The target is adenylate kinase 1 from Nostoc sp.

Target sequence: MTRLIFLGPPGAGKGTQAQILAEHLHIPHISTGDILRQAMKEQTPLGIKAQSYVDSGELVPDQLVQDLVEERLEQADAKSGWILDGFPRKVTQAAFLEELLQKTGQGGERVVNLDAADDVVVARLLSRGRKDDTEEVIRRRLEIYRSDTAPLIDYYSDRQKLLTINGDQSQEEVTHELKATLGS

Starting binder sequence: RRDRGGVSALDLIRYQAGVPPPFSDEQQEAAFDFLMFGPIYADEVFADLAAGVERLSDEEAERLRRQLRRKRRRLRNPDSRDLLRRAIAVLDRR

Modelled complex:
């Protein structure tokens, strides 16, 4: 049973690697956008509530986000494992997820921190970014990411759940490291 | 779904103003992620918003400012209210 949380700064290749690994393991790659879209498509009570926030372009309250994640992880396709991409993003959400998994006998989640140095990320985002992405904007974006994510990294490291993977490699090399680290 | 950076800060602010641009499927993914975790992204959004609004005509900028002010009065979520306040401040300094 493989239950993984993917963390990583923008430009580290997190989504691509999560998708590749999910296909290899035959488990769902669950992004936060997928959670919202699926709930609204299925018209669950939570999906109907979320639809009103989506229609108005208003931020979804934290409690509703947690409820949507719980609903998604209860689906049949997630019973045998999953890769979460983009949740949790703060310690309160990580604590919620840990408690949820304990109550359902699904503990043992691990966290993949796909990380790369700021200079590597900056170079990647500048080469592939939008015209309004300047180096200054990208570096400020990374500073915010590092500051916001540091408590989450500490939370999982303290619980011996954190695996840091070197994102300053080719896509193939990252994939090989992930498979070797998780497959052992 | 390959490019999470395909939605600009300006696109996200227009969406919050109630006038979303036509999003592709990949852009919609990024927009939904923003709705679920926007407070985490707030400083990131405003780091590049000033450049985005500079490309607007004076008429476009004024229309957006009015839409943001109107929308902000109706918002339920305090975090959404704060984001719109900050977006209006960027437009005011334009």

All structures and binding effects here are computational predictions, not experimental measurements.

## Mutant 1

What does changing the binder's glycine 6 to aspartate do? It is predicted to be neutral, so the starting design remains the baseline. Aspartate could complement the charge of target Arg130, but like the glycine it only grazes that residue from its loop.

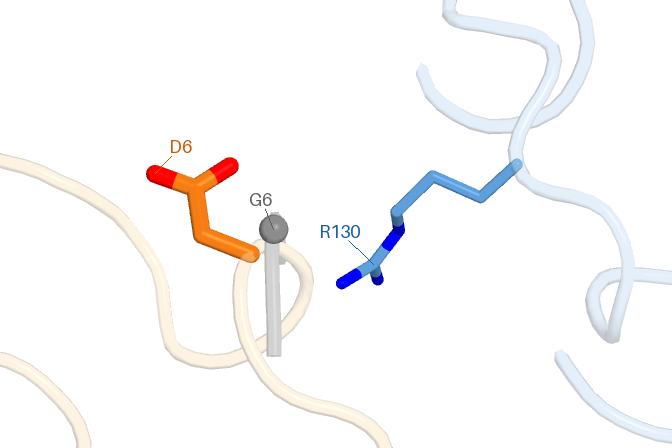
Glycine 6 to aspartate near target Arg130, with the old side chain gray, the new one orange and target residues blue. Throughout, dashed lines are the polar contacts of just the one model drawn; some don't hold up in repeat predictions, and the text doesn't count them.

## Mutant 2

What about phenylalanine 32 to tyrosine with arginine 76 to methionine? Predicted binding is about the same, and the baseline stays. In helix 2, Tyr32 keeps the ring's contacts with target Leu36, Arg37, Met40 and Val54 and adds Gly33. Loop residue Met76 gives up the salt bridge to target Glu58 and contact with Tyr53, but retains the backbone hydrogen bond to Glu58.

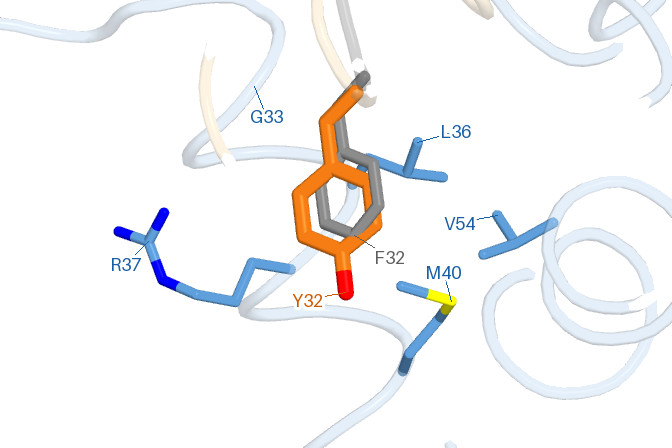
Phenylalanine 32 to tyrosine beside target Gly33, Leu36, Arg37, Met40 and Val54.

## Mutant 3

Does leucine 83 to isoleucine, in helix 4, matter? It is predicted to leave binding unchanged and is not kept. Both side chains rest against target Leu59, which seems to accept either hydrophobic shape.

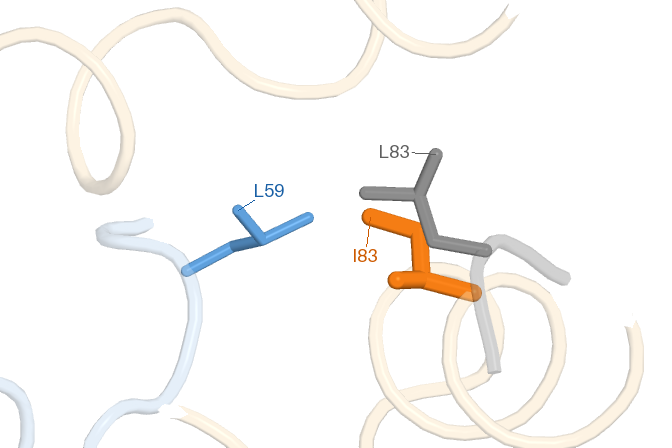
Leucine 83 to isoleucine beside target Leu59.

## Mutant 4

How do glutamine 16 to methionine, glutamate 29 to aspartate and methionine 36 to leucine fare together? The set is predicted to be neutral, and none is adopted. Met16 trades a hydrogen bond to the target's Gly57 backbone for contact with Leu59. Asp29 preserves the salt bridge to target Arg37, and binder Leu36 adds contact with target Val60. Gains and losses may cancel.

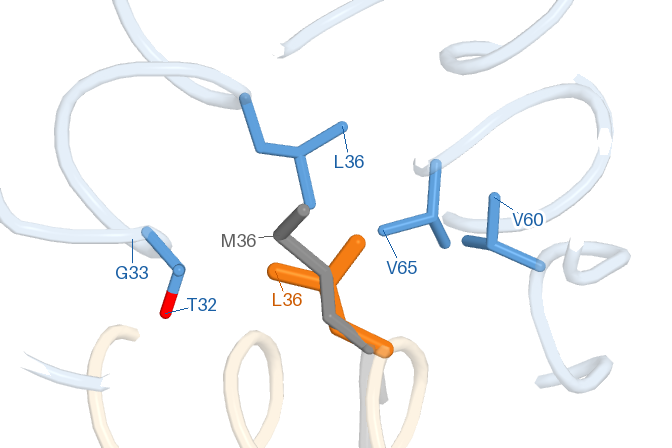
Methionine 36 to leucine among target Thr32, Gly33, Leu36, Val60 and Val65.

## Mutant 5

What follows from combining glycine 6 to aspartate, phenylalanine 32 to tyrosine and leucine 75 to phenylalanine? This mutant is predicted to bind better and becomes the baseline. Asp6 makes no lasting contact, and Tyr32 again adds target Gly33. In a loop, the larger Phe75 covers target Ser56 as well as Glu58. As the only edit not seen in a neutral mutant, it is a plausible contributor, but its effect is not isolated.

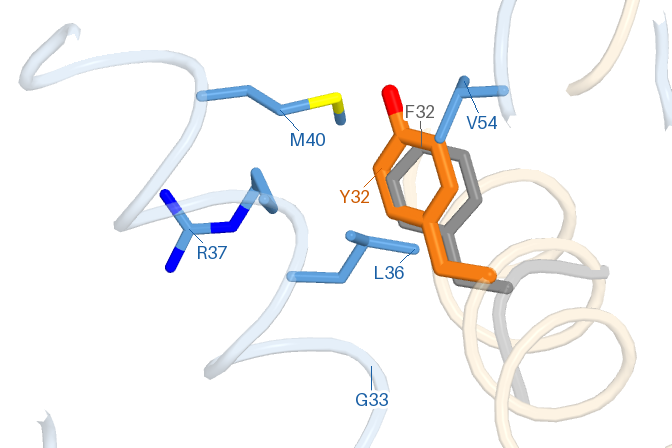
Phenylalanine 32 to tyrosine with target Gly33, Leu36, Arg37, Met40 and Val54.

## Mutant 6

How does tyrosine 41 to arginine, in helix 2, behave? It is predicted to be neutral, and tyrosine stays. Arginine still lies against target Arg89, but replaces a hydrogen bond with neighboring positive charges. The contacts do not explain why this is tolerated.

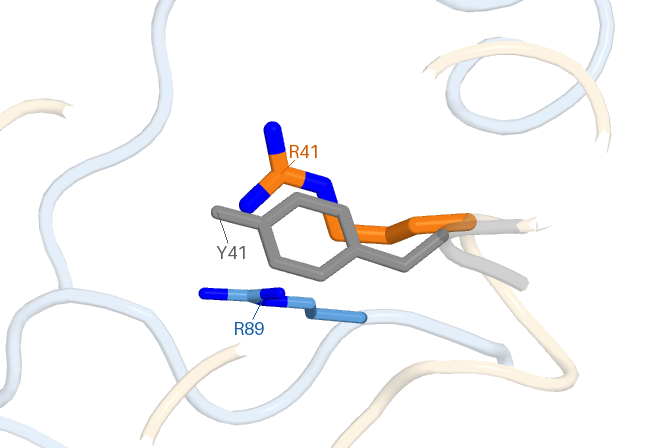
Tyrosine 41 to arginine next to target Arg89.

## Mutant 7

And proline 39 to alanine? It is predicted to stabilize the complex and is carried forward. Proline sits against target Leu59, which alanine scarcely reaches, so direct contact does not explain the gain. Alanine may instead suit helix 2 better, because it restores a backbone NH that proline lacks.

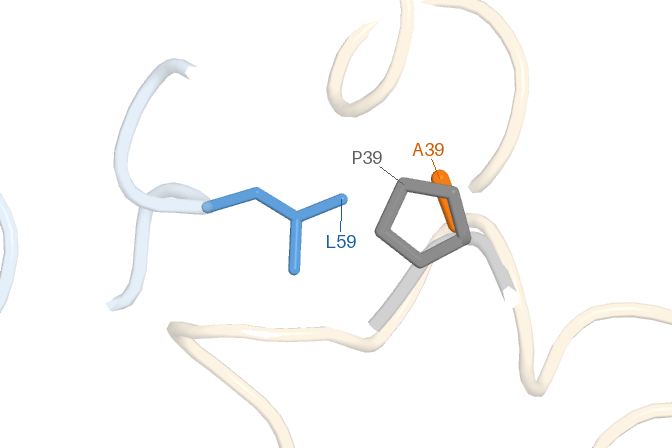
Proline 39 to alanine near target Leu59.

## Mutant 8

What happens with methionine 36 to tryptophan and isoleucine 40 to histidine, both in helix 2? They are predicted to impair binding and are dropped. Trp36 adds target Thr32, Ile35 and Leu68 to methionine's contacts, while His40 exchanges target Lys90 for Arg89 and Asp148. Binder Phe37 loses target Val65. Crowding by tryptophan or the polarity of histidine could be responsible.

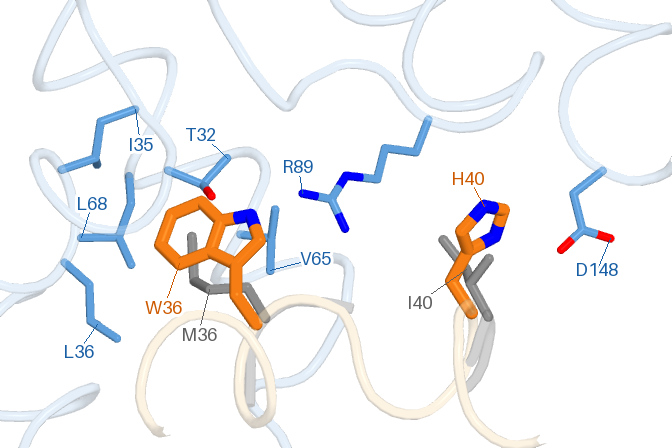
Methionine 36 to tryptophan and isoleucine 40 to histidine, with target Thr32, Ile35, Leu36, Val65, Leu68, Arg89 and Asp148.

## Mutant 9

What does methionine 36 to leucine do alone? It is predicted to improve binding and joins the baseline. Leucine keeps methionine's contacts with target Leu36 and Val65 and adds Thr32 and Val60. A compact, branched side chain probably fits this largely hydrophobic patch well. In mutant 4, the accompanying edits or the earlier baseline may have masked the benefit.

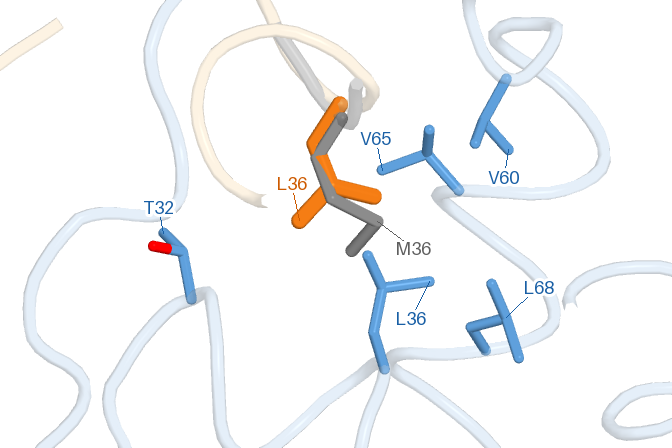
Methionine 36 to leucine among target Thr32, Leu36, Val60, Val65 and Leu68.

## Mutant 10

How does glycine 52 to alanine, in helix 2, turn out? It is predicted to be deleterious, so glycine remains. Neither residue has a lasting target contact. Binder Tyr32 loses target Val54 and binder Arg76 gains a hydrogen bond to target Ser52, which hints at an indirect shift, but the cause is unclear.

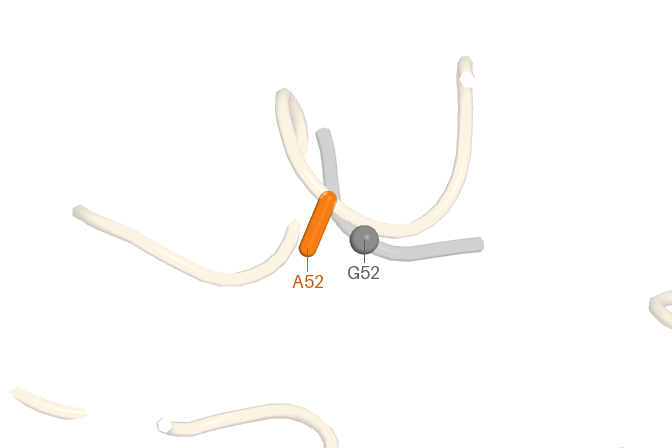
Glycine 52 to alanine, with no target residue close enough to draw.

## Mutant 11

What about glutamine 16 to methionine by itself? This mutant is predicted to bind worse and is set aside. From helix 1, glutamine hydrogen-bonds to the target's Gly57 backbone, whereas methionine merely brushes Ser56 and Gly57. Losing that bond probably matters, and other edits may have offset the cost in mutant 4.

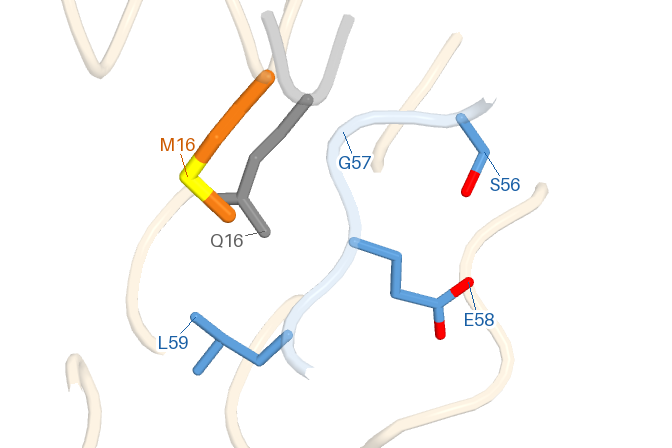
Glutamine 16 to methionine beside target Ser56, Gly57, Glu58 and Leu59.

## Mutant 12

What comes of aspartate 6 to glutamate, aspartate 48 to alanine and phenylalanine 75 to serine? Together they are predicted to destabilize the complex, and the baseline holds. Asp6 by now has a salt bridge to target Arg130, and Glu6 adds Arg128. Ala48, in helix 2, forfeits a salt bridge to target Arg140. Ser75 replaces the ring's packing against target Ser56 and Glu58 with a hydrogen bond to Glu58. The result fits a useful role for the ring without singling it out.

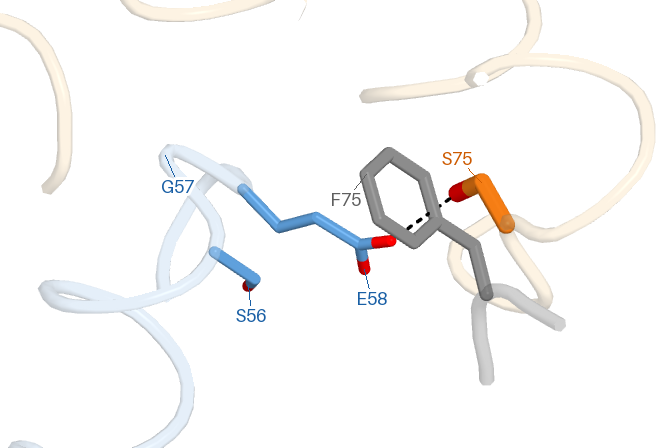
Phenylalanine 75 to serine beside target Ser56, Gly57 and Glu58.

## Mutant 13

How do phenylalanine 46 to isoleucine and aspartate 48 to glutamate fare? This helix 2 pair is predicted to be beneficial, and both edits enter the baseline. Position 46 has no lasting target contact before or after. The longer Glu48 moves its salt bridge from target Arg140 to Arg141. Either that pairing or altered packing within the binder could account for the gain.

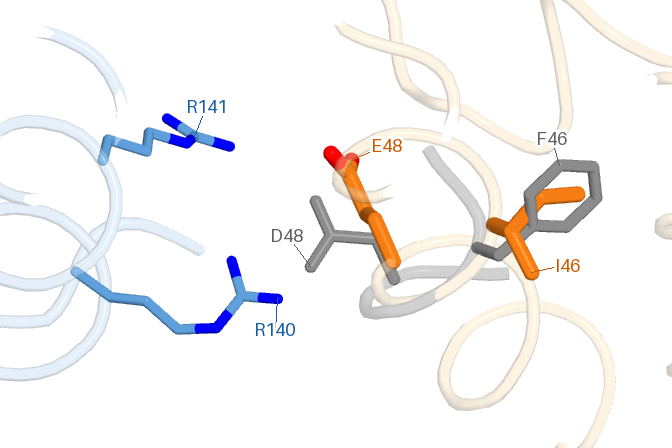
Aspartate 48 to glutamate and phenylalanine 46 to isoleucine, with target Arg140 and Arg141.

## Mutant 14

What is the effect of serine 80 to arginine, in helix 4? It is predicted to impair binding severely and is discarded. Serine nestles against target Leu59 and hydrogen-bonds to its backbone. Arginine instead forms a salt bridge with target Glu58, while binder Lys71 and Arg76 lose their hydrogen bonds to target Ser56 and Glu58. The long side chain probably disrupts a close fit along this target loop.

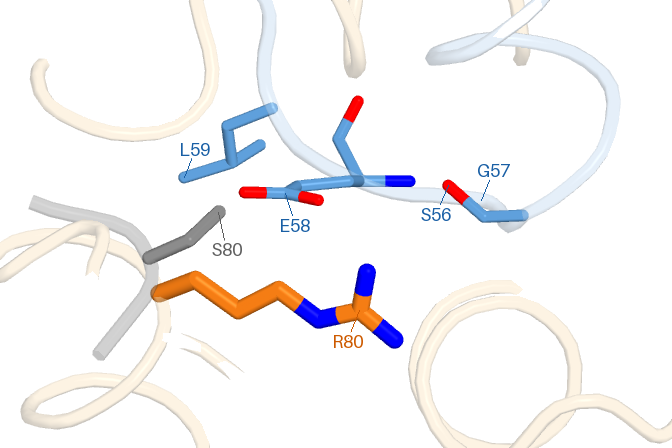
Serine 80 to arginine beside target Ser56, Gly57, Glu58 and Leu59.

## Mutant 15

And phenylalanine 37 to tryptophan, in helix 2? This mutant is predicted to bind far worse, so phenylalanine stays. Phenylalanine contacts target Thr32, Val65, Phe87 and Arg89. Tryptophan reaches Val69, Gln93 and Phe96 but leaves Arg89, as does binder Ile40. The larger ring may force its neighbors out of position.

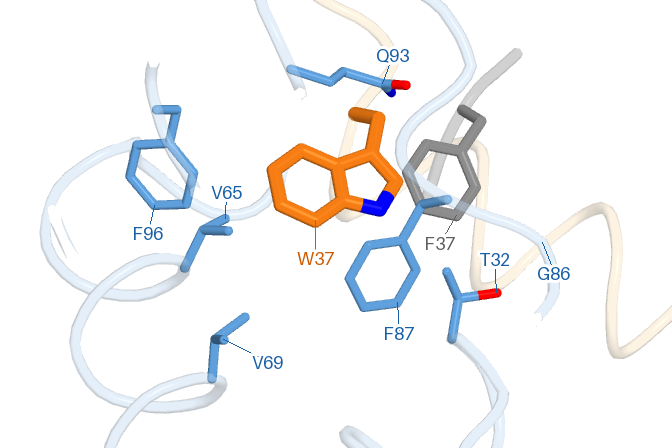
Phenylalanine 37 to tryptophan among target Thr32, Val65, Val69, Phe87, Gln93 and Phe96.

## Mutant 16

What do glutamate 29 to glutamine and aspartate 79 to phenylalanine do? They are predicted to be strongly deleterious, and neither is kept. In helix 2, Gln29 replaces the salt bridge to target Arg37 with hydrogen bonds to Asp34 and Arg37. In helix 4, Phe79 hardly meets target Leu59, like the aspartate before it, and neighboring binder Ser80 loses its packing there. The lost charge pair, the added bulk or both may be at fault.

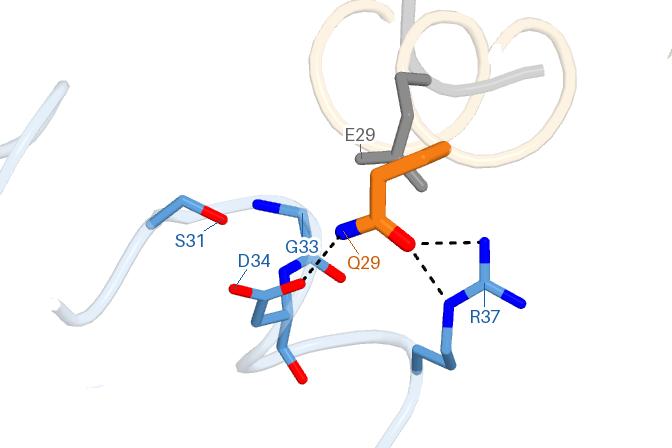
Glutamate 29 to glutamine near target Ser31, Gly33, Asp34 and Arg37.

## Mutant 17

How does glutamate 48 to glycine compare? It is predicted to be neutral, leaving the baseline in place. The salt bridge to target Arg141 disappears with no replacement. That bridge therefore seems dispensable, which suggests, without proving, that Ile46 contributed to the gain in mutant 13.

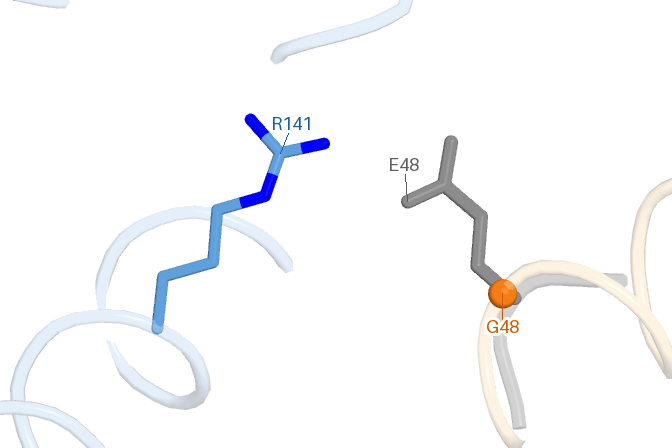
Glutamate 48 to glycine near target Arg141.

## What the predictions favor

The best design is mutant 13, which is predicted to bind far better than the start. It carries Asp6, Tyr32, Leu36, Ala39, Ile46, Glu48 and Phe75.

Final binder sequence: RRDRGDVSALDLIRYQAGVPPPFSDEQQEAAYDFLLFGAIYADEVIAELAAGVERLSDEEAERLRRQLRRKRRRFRNPDSRDLLRRAIAVLDRR

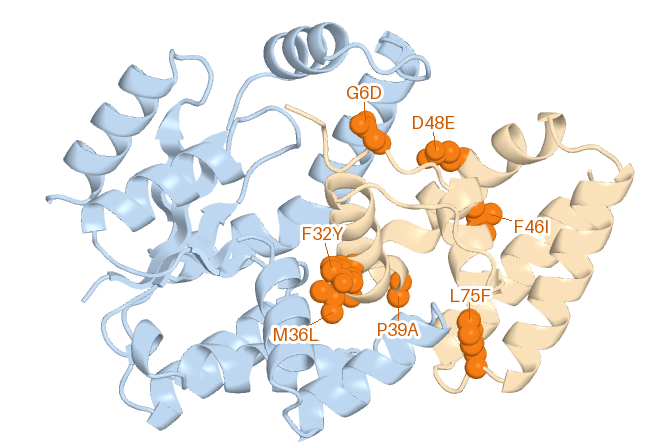
The final complex, with the target pale blue, the binder pale orange and side chains that differ from the start as orange spheres.

The predictions favor a hydrophobic center on binder helix 2: an aromatic ring at 32 against target Leu36, Arg37 and Met40, leucine at 36 against target Val60 and Val65, and phenylalanine at 37 against target Phe87 and Arg89. Alanine is preferred to proline at 39.

Along the target's Ser56 to Val60 stretch, they favor hydrogen bonds to the backbone, made by the binder's Gln16, Leu35, Lys71, Asn77 and small Ser80, probably helped by a ring at 75. Acidic binder residues at 6, 29, 33 and 44 pair with target Arg130, Arg37, Arg89 and Arg141, respectively, though no mutant shows any one of these pairs to be essential.

The predictions argue against tryptophan at 37, arginine at 80, methionine at 16 and alanine at 52, and less conclusively against tryptophan at 36 or loss of the charge at 29. Extra contacts from a larger side chain appear to be a poor trade when they disturb the fit around it.